The target was a Cro/Cl family transcriptional regulator from Alphaproteobacteria.

Target sequence: MDESRVHPIDVHVGSRVRMRRKFMGISQQVLGDSIGLTFQQVQKYERGSNRISASKLWHIGQVLKVPIDYFFDGFAGGEDPQDAPGGTEAAINAFLTTSEGIELAEVFPKVSGPKLRRKVLDLVKALADDAET

Starting binder sequence: SLTPDERAVVARAPHLLRITRIILRLLRKLFRATRPGSRRSRRRRGLIRMVAYYLRRLERAYRQGDDAAFGASLLEQVDTAVARDRAN

This is the structural model for those sequences.
């Protein structure tokens, strides 16, 4: 990593902080007051020009009522948008962060046999399809 | 006297029960997020009733060691769900 310049992940994390703060309807001043910083320091965090320490980011997550992984959602390692994961991959990743997704990932490989696996997939697809056709 | 498909189902019964329970939990979450009274809400309630019905049959068969009932119920659930999906 280039330690002397703005890192893309810090820009992404800062934008997520800004998004969630605005969603909750609080000012940079209010966020700053909650975490012991000036609004100017919060502004620099939100632009990615100041790195947020892991402990400070955790505290921001508590104030903004999101888990810490919220701030990393959608980061594609500094790549342009066309290098980002496709819709299917993004959907899989989002599902695997849920308790149901983790449970399914643990148990589905234990349903051995391609024919039986296909039947289970057909069941899930039939039950999960919300689009009317 | 179990078919090959029924035998495969029975061999994985605890895992299939877990999957059925997960599916029911997900359906209930989707239903709670659905606009009340909508066509989608009615469809999801119907699917919840169907999966809950088969889950009760599967749990009873498993508890009683009734392999034939378990195998048939699991396969019937799959066929019923697919048939309902194609009809809608």
């Amino acid at each position: 990593m280039d330690e002397s310049r703005v890192h893309p992940i810090d820009v992404h994390v800062g934008s997520r902080v800004r998004m969630r703060r605005k969603f909750m309807g609080i000012s940079q001043q209010v966020l700053g007051d909650s975490i012991g910083l000036t609004f100017q320091q919060v502004q620099k965090y939100e632009r990615g020009s100041n790195r947020i320490s892991a402990s400070k980011l955790w505290h921001i997550g508590q104030v903004l009522k999101v888990p810490i992984d919220y701030f990393f959602d959608g980061f594609a390692g500094g790549e342009d948008p066309q290098d980002a994961p496709g819709g299917t991959e993004a959907a899989i990743n989002a599902f695997l962060t849920t308790s149901e997704g983790i449970e399914l990932a643990e148990v589905f490989p234990k349903v051995s046999g391609p024919k039986l696996r296909r039947k289970v997939l057909d069941l899930v697809k039939a039950l999960a399809d919300d689009a009317e056709t | 006297s179990l078919t090959p498909d029924e035998r495969a189902v029975v061999a994985r019964a605890p895992h299939l029960l877990r999957i059925t329970r997960i599916i029911l939990r997900l359906l209930r979450k989707l239903f709670r997020a659905t606009r009340p009274g909508s066509r989608r809400s009615r469809r999801r309630r119907g699917l919840i009733r169907m999966v809950a019905y088969y889950l009760r049959r599967l749990e009873r068969a498993y508890r009683q060691g009734d392999d034939a009932a378990f195998g048939a119920s699991l396969l019937e659930q799959v066929d019923t769900a697919v048939a309902r999906d194609r009809a809608n």

All structures and effects on binding described here were predicted by computation, and none was measured in the laboratory.

The first mutant, with isoleucine in place of Arg44 in the binder's second helix, was predicted to weaken binding. The mutation exchanged a positive charge for a branched hydrocarbon, but neither design could be placed reliably on the target, so contacts offered no explanation. The starting binder remained the template, the design on which further mutations were made.

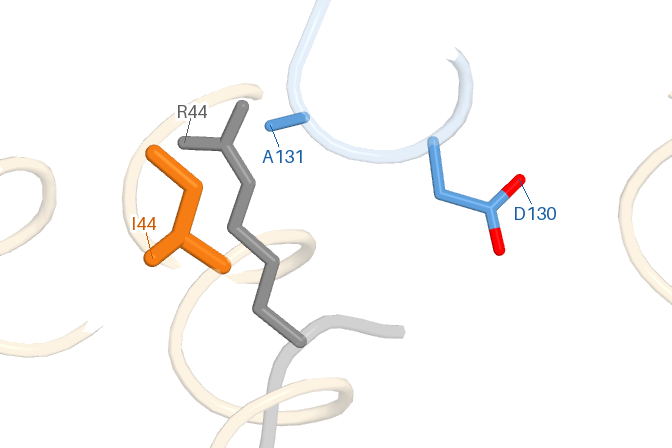
Isoleucine (orange) in place of Arg44 (gray), with target residues Asp130 and Ala131 (blue). Throughout, dashed lines are the polar contacts of just the one model drawn; the text goes by what most predictions agree on, which may be fewer bonds.

Tyrosine in place of Ile19, in the first helix, was expected to reduce affinity and was set aside. A bulky ring bearing a hydroxyl may have suited this position less than a compact aliphatic group, although the binding geometry was uncertain for both.

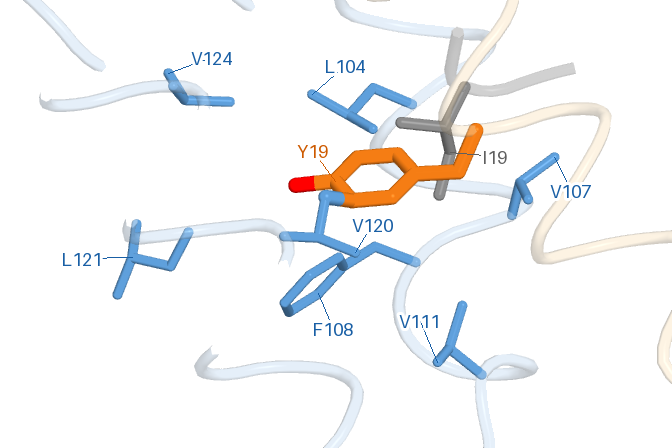
Tyrosine in place of Ile19, with target residues including Leu104, Val107 and Val120.

In the third helix, serine in place of Asp85 was predicted to be deleterious. It shortened the side chain and removed a negative charge, but without a dependable model of either complex, the cause remained unclear.

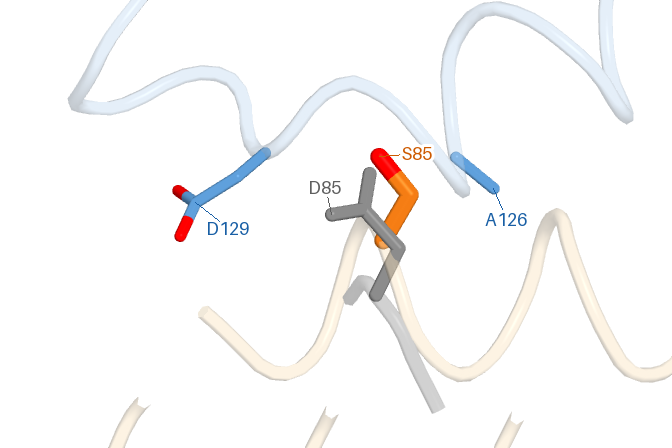
Serine in place of Asp85, with the target's Ala126 and Asp129.

A double mutant with tyrosine in place of Leu47 and leucine in place of Val51 was predicted to bind more weakly than the template. Both mutations enlarged hydrophobic side chains on the second helix. No well-defined complex emerged, and their effects could not be separated.

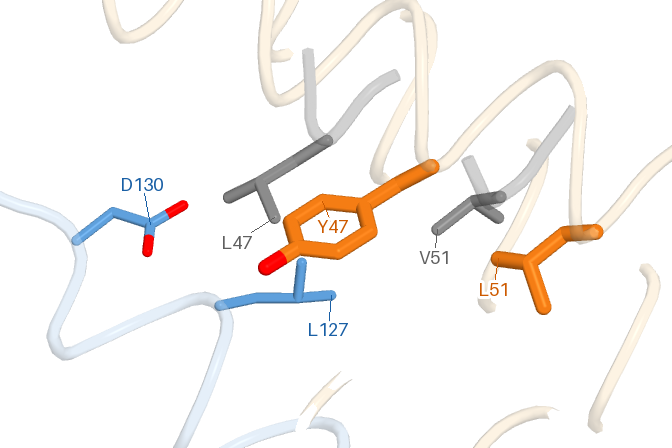
Tyrosine in place of Leu47 and leucine in place of Val51, with the target's Leu127 and Asp130.

Valine in place of Arg43 was expected to lower affinity. Valine generally favors helices less than arginine and might have unsettled the second helix, but there were no trustworthy contacts to interpret.

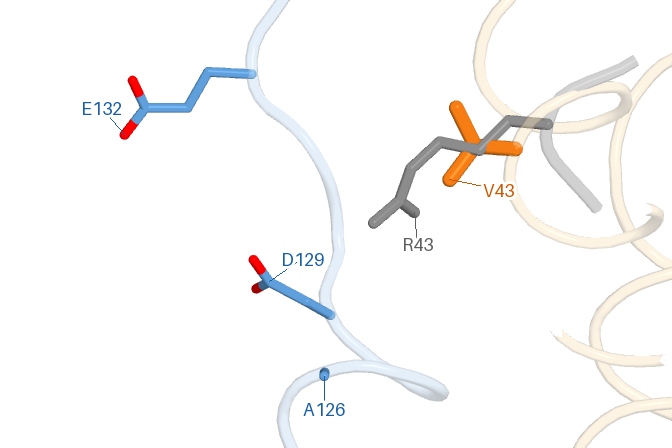
Valine in place of Arg43, with the target's Ala126, Asp129 and Glu132.

With phenylalanine in place of Arg25, binding was predicted to weaken, again leaving the template unchanged. The first helix lost a charge and gained an aromatic ring, while the binder's position on the target stayed unresolved.

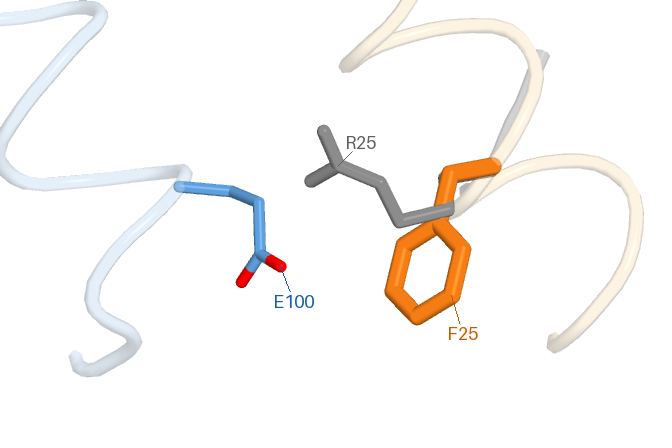
Phenylalanine in place of Arg25, with the target's Glu100 and the template superimposed on the mutant.

Phenylalanine in place of Leu74, in the third helix, was predicted to strengthen binding. The binder now adopted a credible position, with Phe74 resting against the target's Leu123. The broader ring probably covered this hydrophobic surface more fully than leucine could. This mutant became the template.

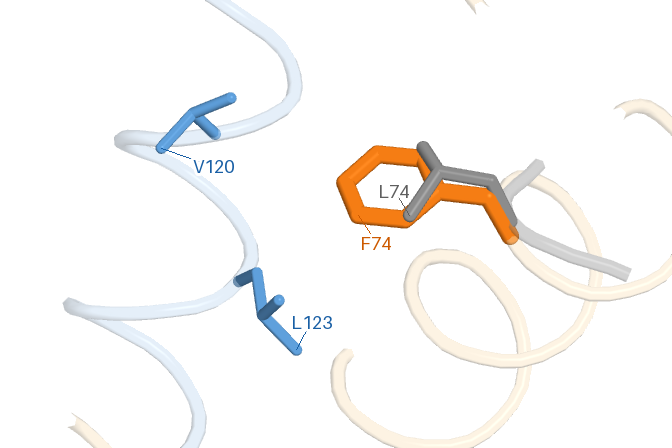
Phenylalanine in place of Leu74, with the target's Val120 and Leu123.

Tyrosine in place of Phe74, combined with histidine in place of Asp85, was predicted to be neutral. Tyr74 only grazed the target's Val120 and Leu123, whereas His85 lay against the target's Ala126 as aspartate had. The binder shifted, and its Ile23 lost contact with the target's Leu123. This looser packing did not explain the unchanged outcome, and neither mutation was kept.

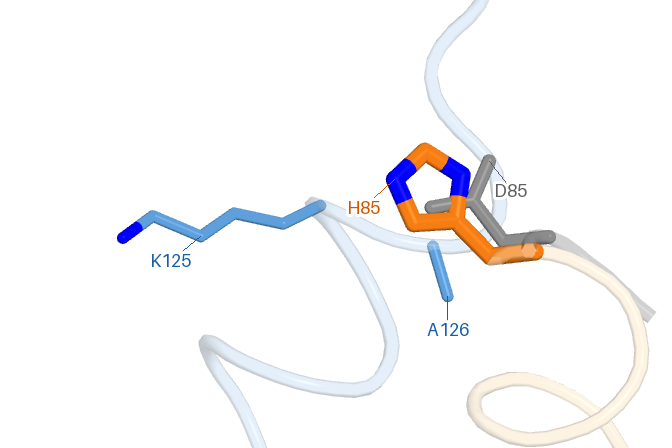
Histidine in place of Asp85, with the target's Lys125 and Ala126.

Lysine in place of Gln77 was expected to reduce affinity sharply. Glutamine had packed from the third helix against the target's Leu123, and the mutant could no longer be positioned with confidence. A full charge was plausibly harder to accommodate beside that leucine than a neutral amide.

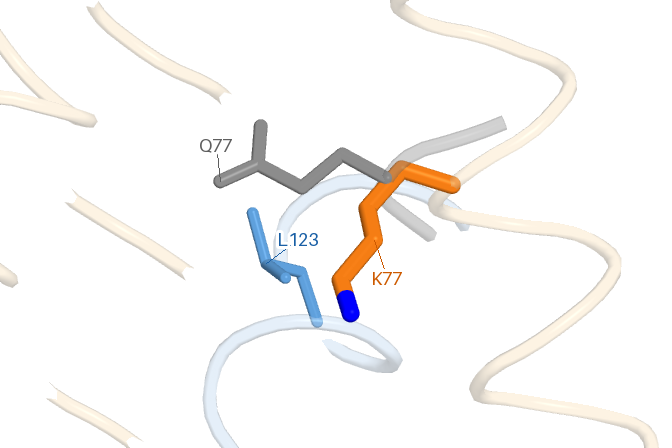
Lysine in place of Gln77, overlaid on the template's bound position, with the target's Leu123.

Tryptophan in place of Ile19 was predicted to be strongly deleterious. Isoleucine had nestled among the target's Leu104, Val107 and Val120, whereas tryptophan left no reliable binding arrangement. Together with the earlier tyrosine mutant, this suggested a hydrophobic pocket too small for large aromatic rings.

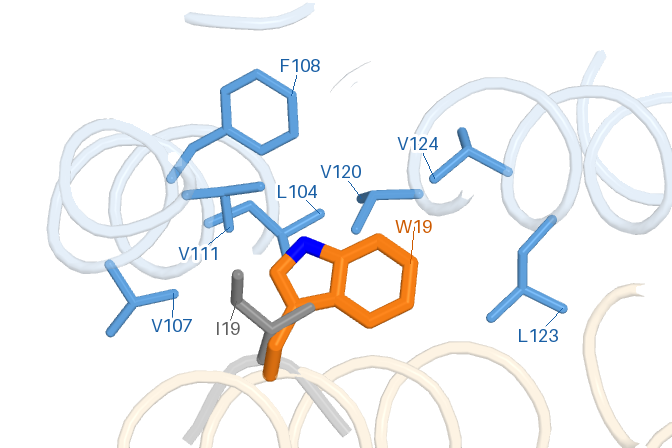
Tryptophan in place of Ile19, with target residues including Leu104, Val107, Phe108 and Val120.

Proline in place of Asp85 was expected to leave affinity essentially unchanged and was not retained. Contact with the target's Ala126 disappeared, and the binder moved. Its Arg25 traded a salt bridge with the target's Glu100 for packing, its Arg43 met the target's Asp130, and its Asp5 left the target's Lys119. Proline usually disrupts helices but may have been tolerated so near the chain's end.

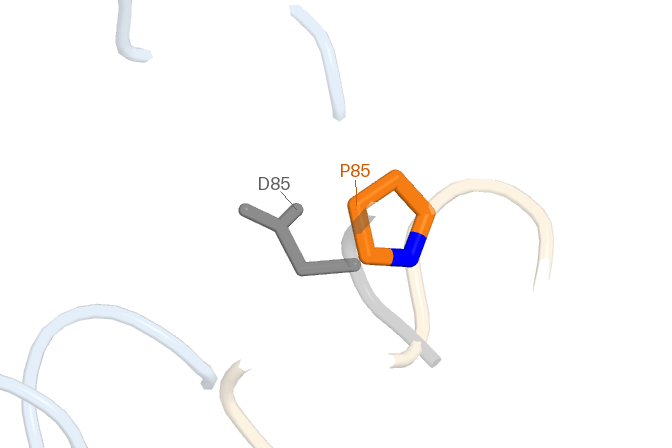
Proline in place of Asp85, with the template superimposed on the mutant and no target residue near enough to show.

Alanine in place of Leu26, together with isoleucine in place of Arg44, was predicted to be beneficial. In the first helix, alanine only brushed the target's Phe95 and Glu100, against which leucine had packed. In the second, Ile44 lay against the target's Ala131, and the salt bridges from Arg44 and Arg40 to the target's Asp129 were lost. The binder's Arg40 instead hydrogen-bonded to the backbone of Ala131, while its Arg43 and Leu47 reached the target's Thr133 and Asp130, respectively.

A closer fit along the target's C-terminal end may have outweighed the lost charge pairs. Isoleucine alone had been unfavorable in the starting binder, however, so neither mutation could be credited separately. Both entered the template.

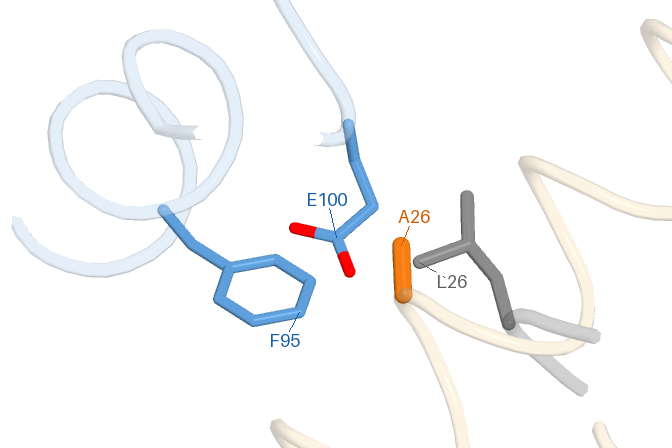
Alanine in place of Leu26, with the target's Phe95 and Glu100.

The mutant carrying proline in place of Arg35 and glutamine in place of Asn88 was predicted to be neutral and was not adopted. Both positions lay in loops, and position 35 made no lasting target contact in either form. The longer Gln88 still touched the target's Asp130 but lacked asparagine's hydrogen bond to it, suggesting that this bond was dispensable.

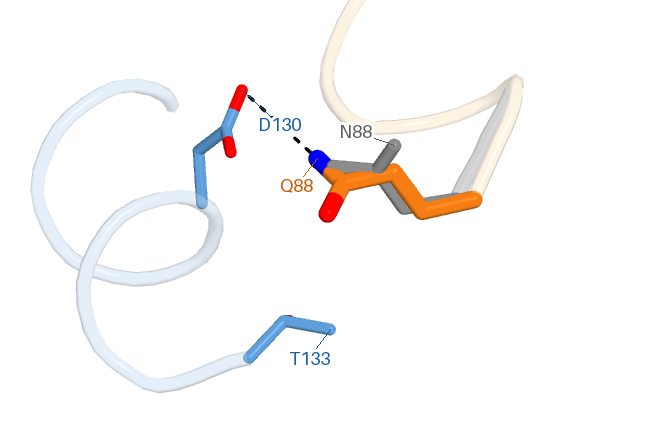
Glutamine in place of Asn88, with the target's Debug-free residues Asp130 and Thr133.

Little change in affinity was expected from valine in place of Ile44. Both branched side chains packed against the target's Ala131, so isoleucine's extra carbon appeared to add little. The template kept isoleucine.

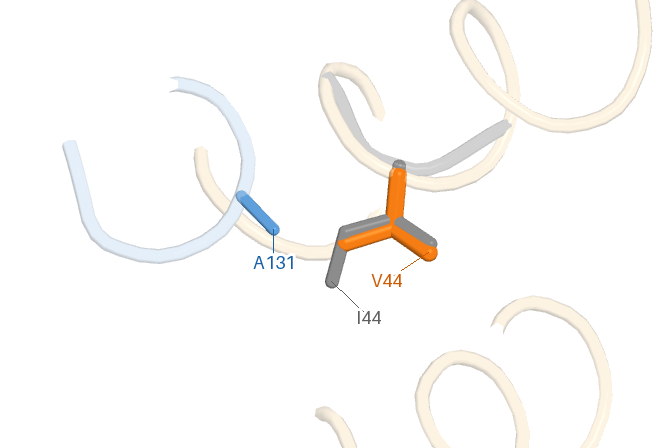
Valine in place of Ile44, with the target's Ala131.

Valine in place of Ile23, paired with glutamate in place of Val82, was predicted to weaken binding greatly. In the first helix, Ile23 had pressed against the target's Leu123 and Val124, while Val82 in the third had skimmed the target's Asp122 and Ala126. The mutant had no convincing bound position. Reduced hydrophobic packing, repulsion from Asp122, or both could have been responsible.

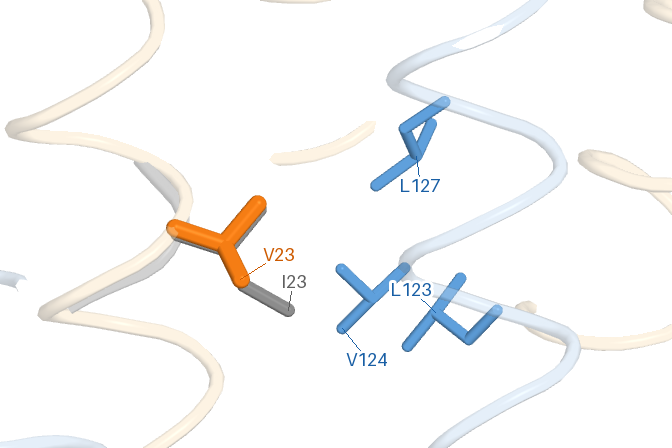
Valine in place of Ile23, with the target's Leu123, Val124 and Leu127.

Serine in place of Met50, in the second helix, was predicted to be neutral. Methionine's marginal contact with the target's Leu127 vanished, and the binder's Arg40 gained a salt bridge to the target's Glu132. A large hydrophobic group seemed unnecessary here, although the template retained methionine.

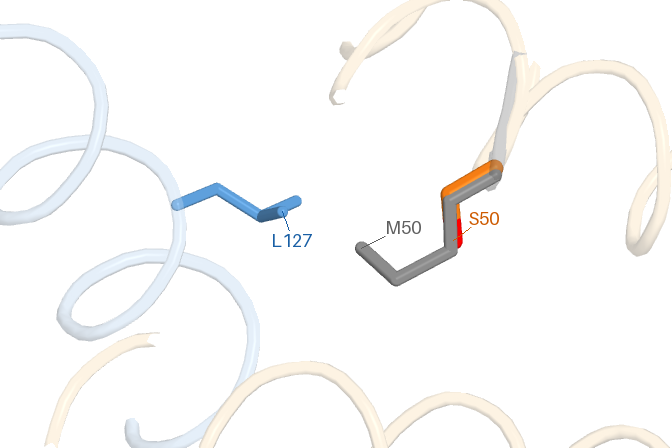
Serine in place of Met50, with the target's Leu127.

Isoleucine in place of Met50 was expected to reduce affinity and was discarded. Like serine, it lost the light touch on the target's Leu127, so that loss did not explain the difference. Its bulk near the backbone may have fitted the binder's own structure less well.

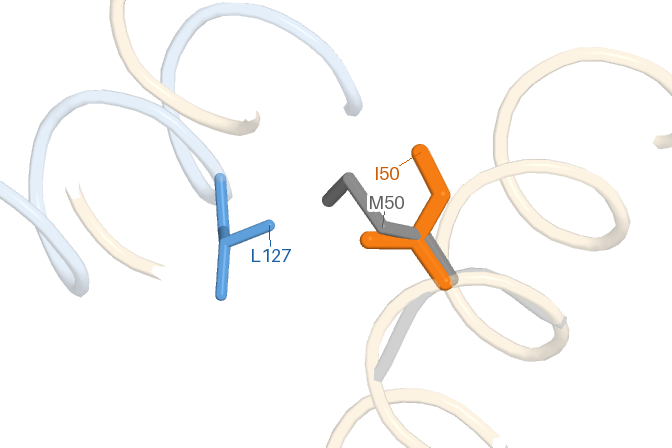
Isoleucine in place of Met50, with the target's Leu127.

Asparagine in place of Arg12, in the first helix, was expected to enhance affinity substantially. Arginine had hydrogen-bonded to the target's Ser112 and packed against its Leu116. Asparagine preserved both interactions, adding a hydrogen bond to the Ser112 backbone and contact with the target's Val111. The binder's Phe74 also reached the target's Val120. The short, neutral amide probably fitted this target loop more closely than a long, charged side chain, and the mutation was retained.

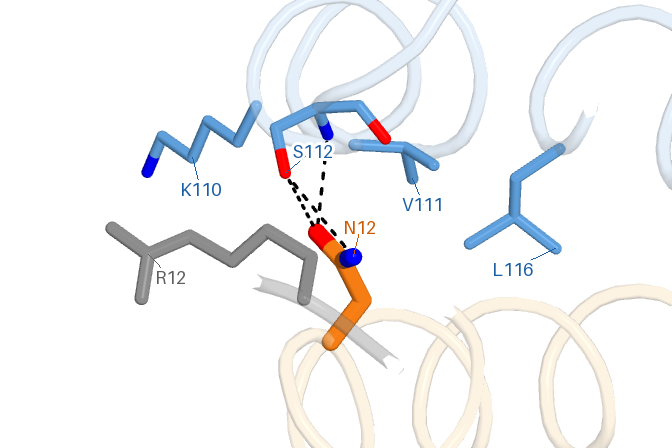
Asparagine in place of Arg12, with the target's Lys110, Val111, Ser112 and Leu116.

This mutant was the best design overall and was predicted to bind far more strongly than the starting binder, from which it differed by Asn12, Ala26, Ile44 and Phe74.

Final binder sequence: SLTPDERAVVANAPHLLRITRIILRALRKLFRATRPGSRRSRRIRGLIRMVAYYLRRLERAYRQGDDAAFGASFLEQVDTAVARDRAN

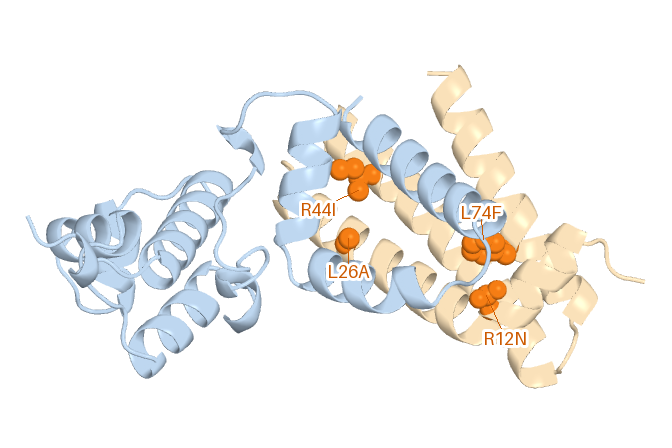
The final complex, with the target pale blue, the binder pale orange and the mutated side chains as orange spheres.

The predictions favored a binder that covered the target's hydrophobic helical surface with closely fitting side chains. These included a branched aliphatic residue at position 19 against the target's Leu104, Val107 and Val120, isoleucine at 23 against its Leu123, Val124 and Leu127, phenylalanine at 74 against its Val120 and Leu123, and an uncharged residue at 77. At the edges, they favored a short amide at 12 for the target's Ser112 loop, and alanine at 26 combined with isoleucine or valine at 44 against the target's Ala131. Modelled salt bridges surrounded this core, linking the binder's Arg18, Arg25 and Lys29 to the target's Glu106, Glu103 and Glu100, respectively, and the binder's Arg43 and Arg84 to the target's Asp130.

The predictions disfavored large aromatics at binder position 19, lysine at 77, isoleucine at 50, and a shorter residue at 23 combined with an acid at 82. With less structural support, they also argued against hydrophobic replacements for Arg25 or Arg43, joint enlargement of positions 47 and 51, and serine at 85.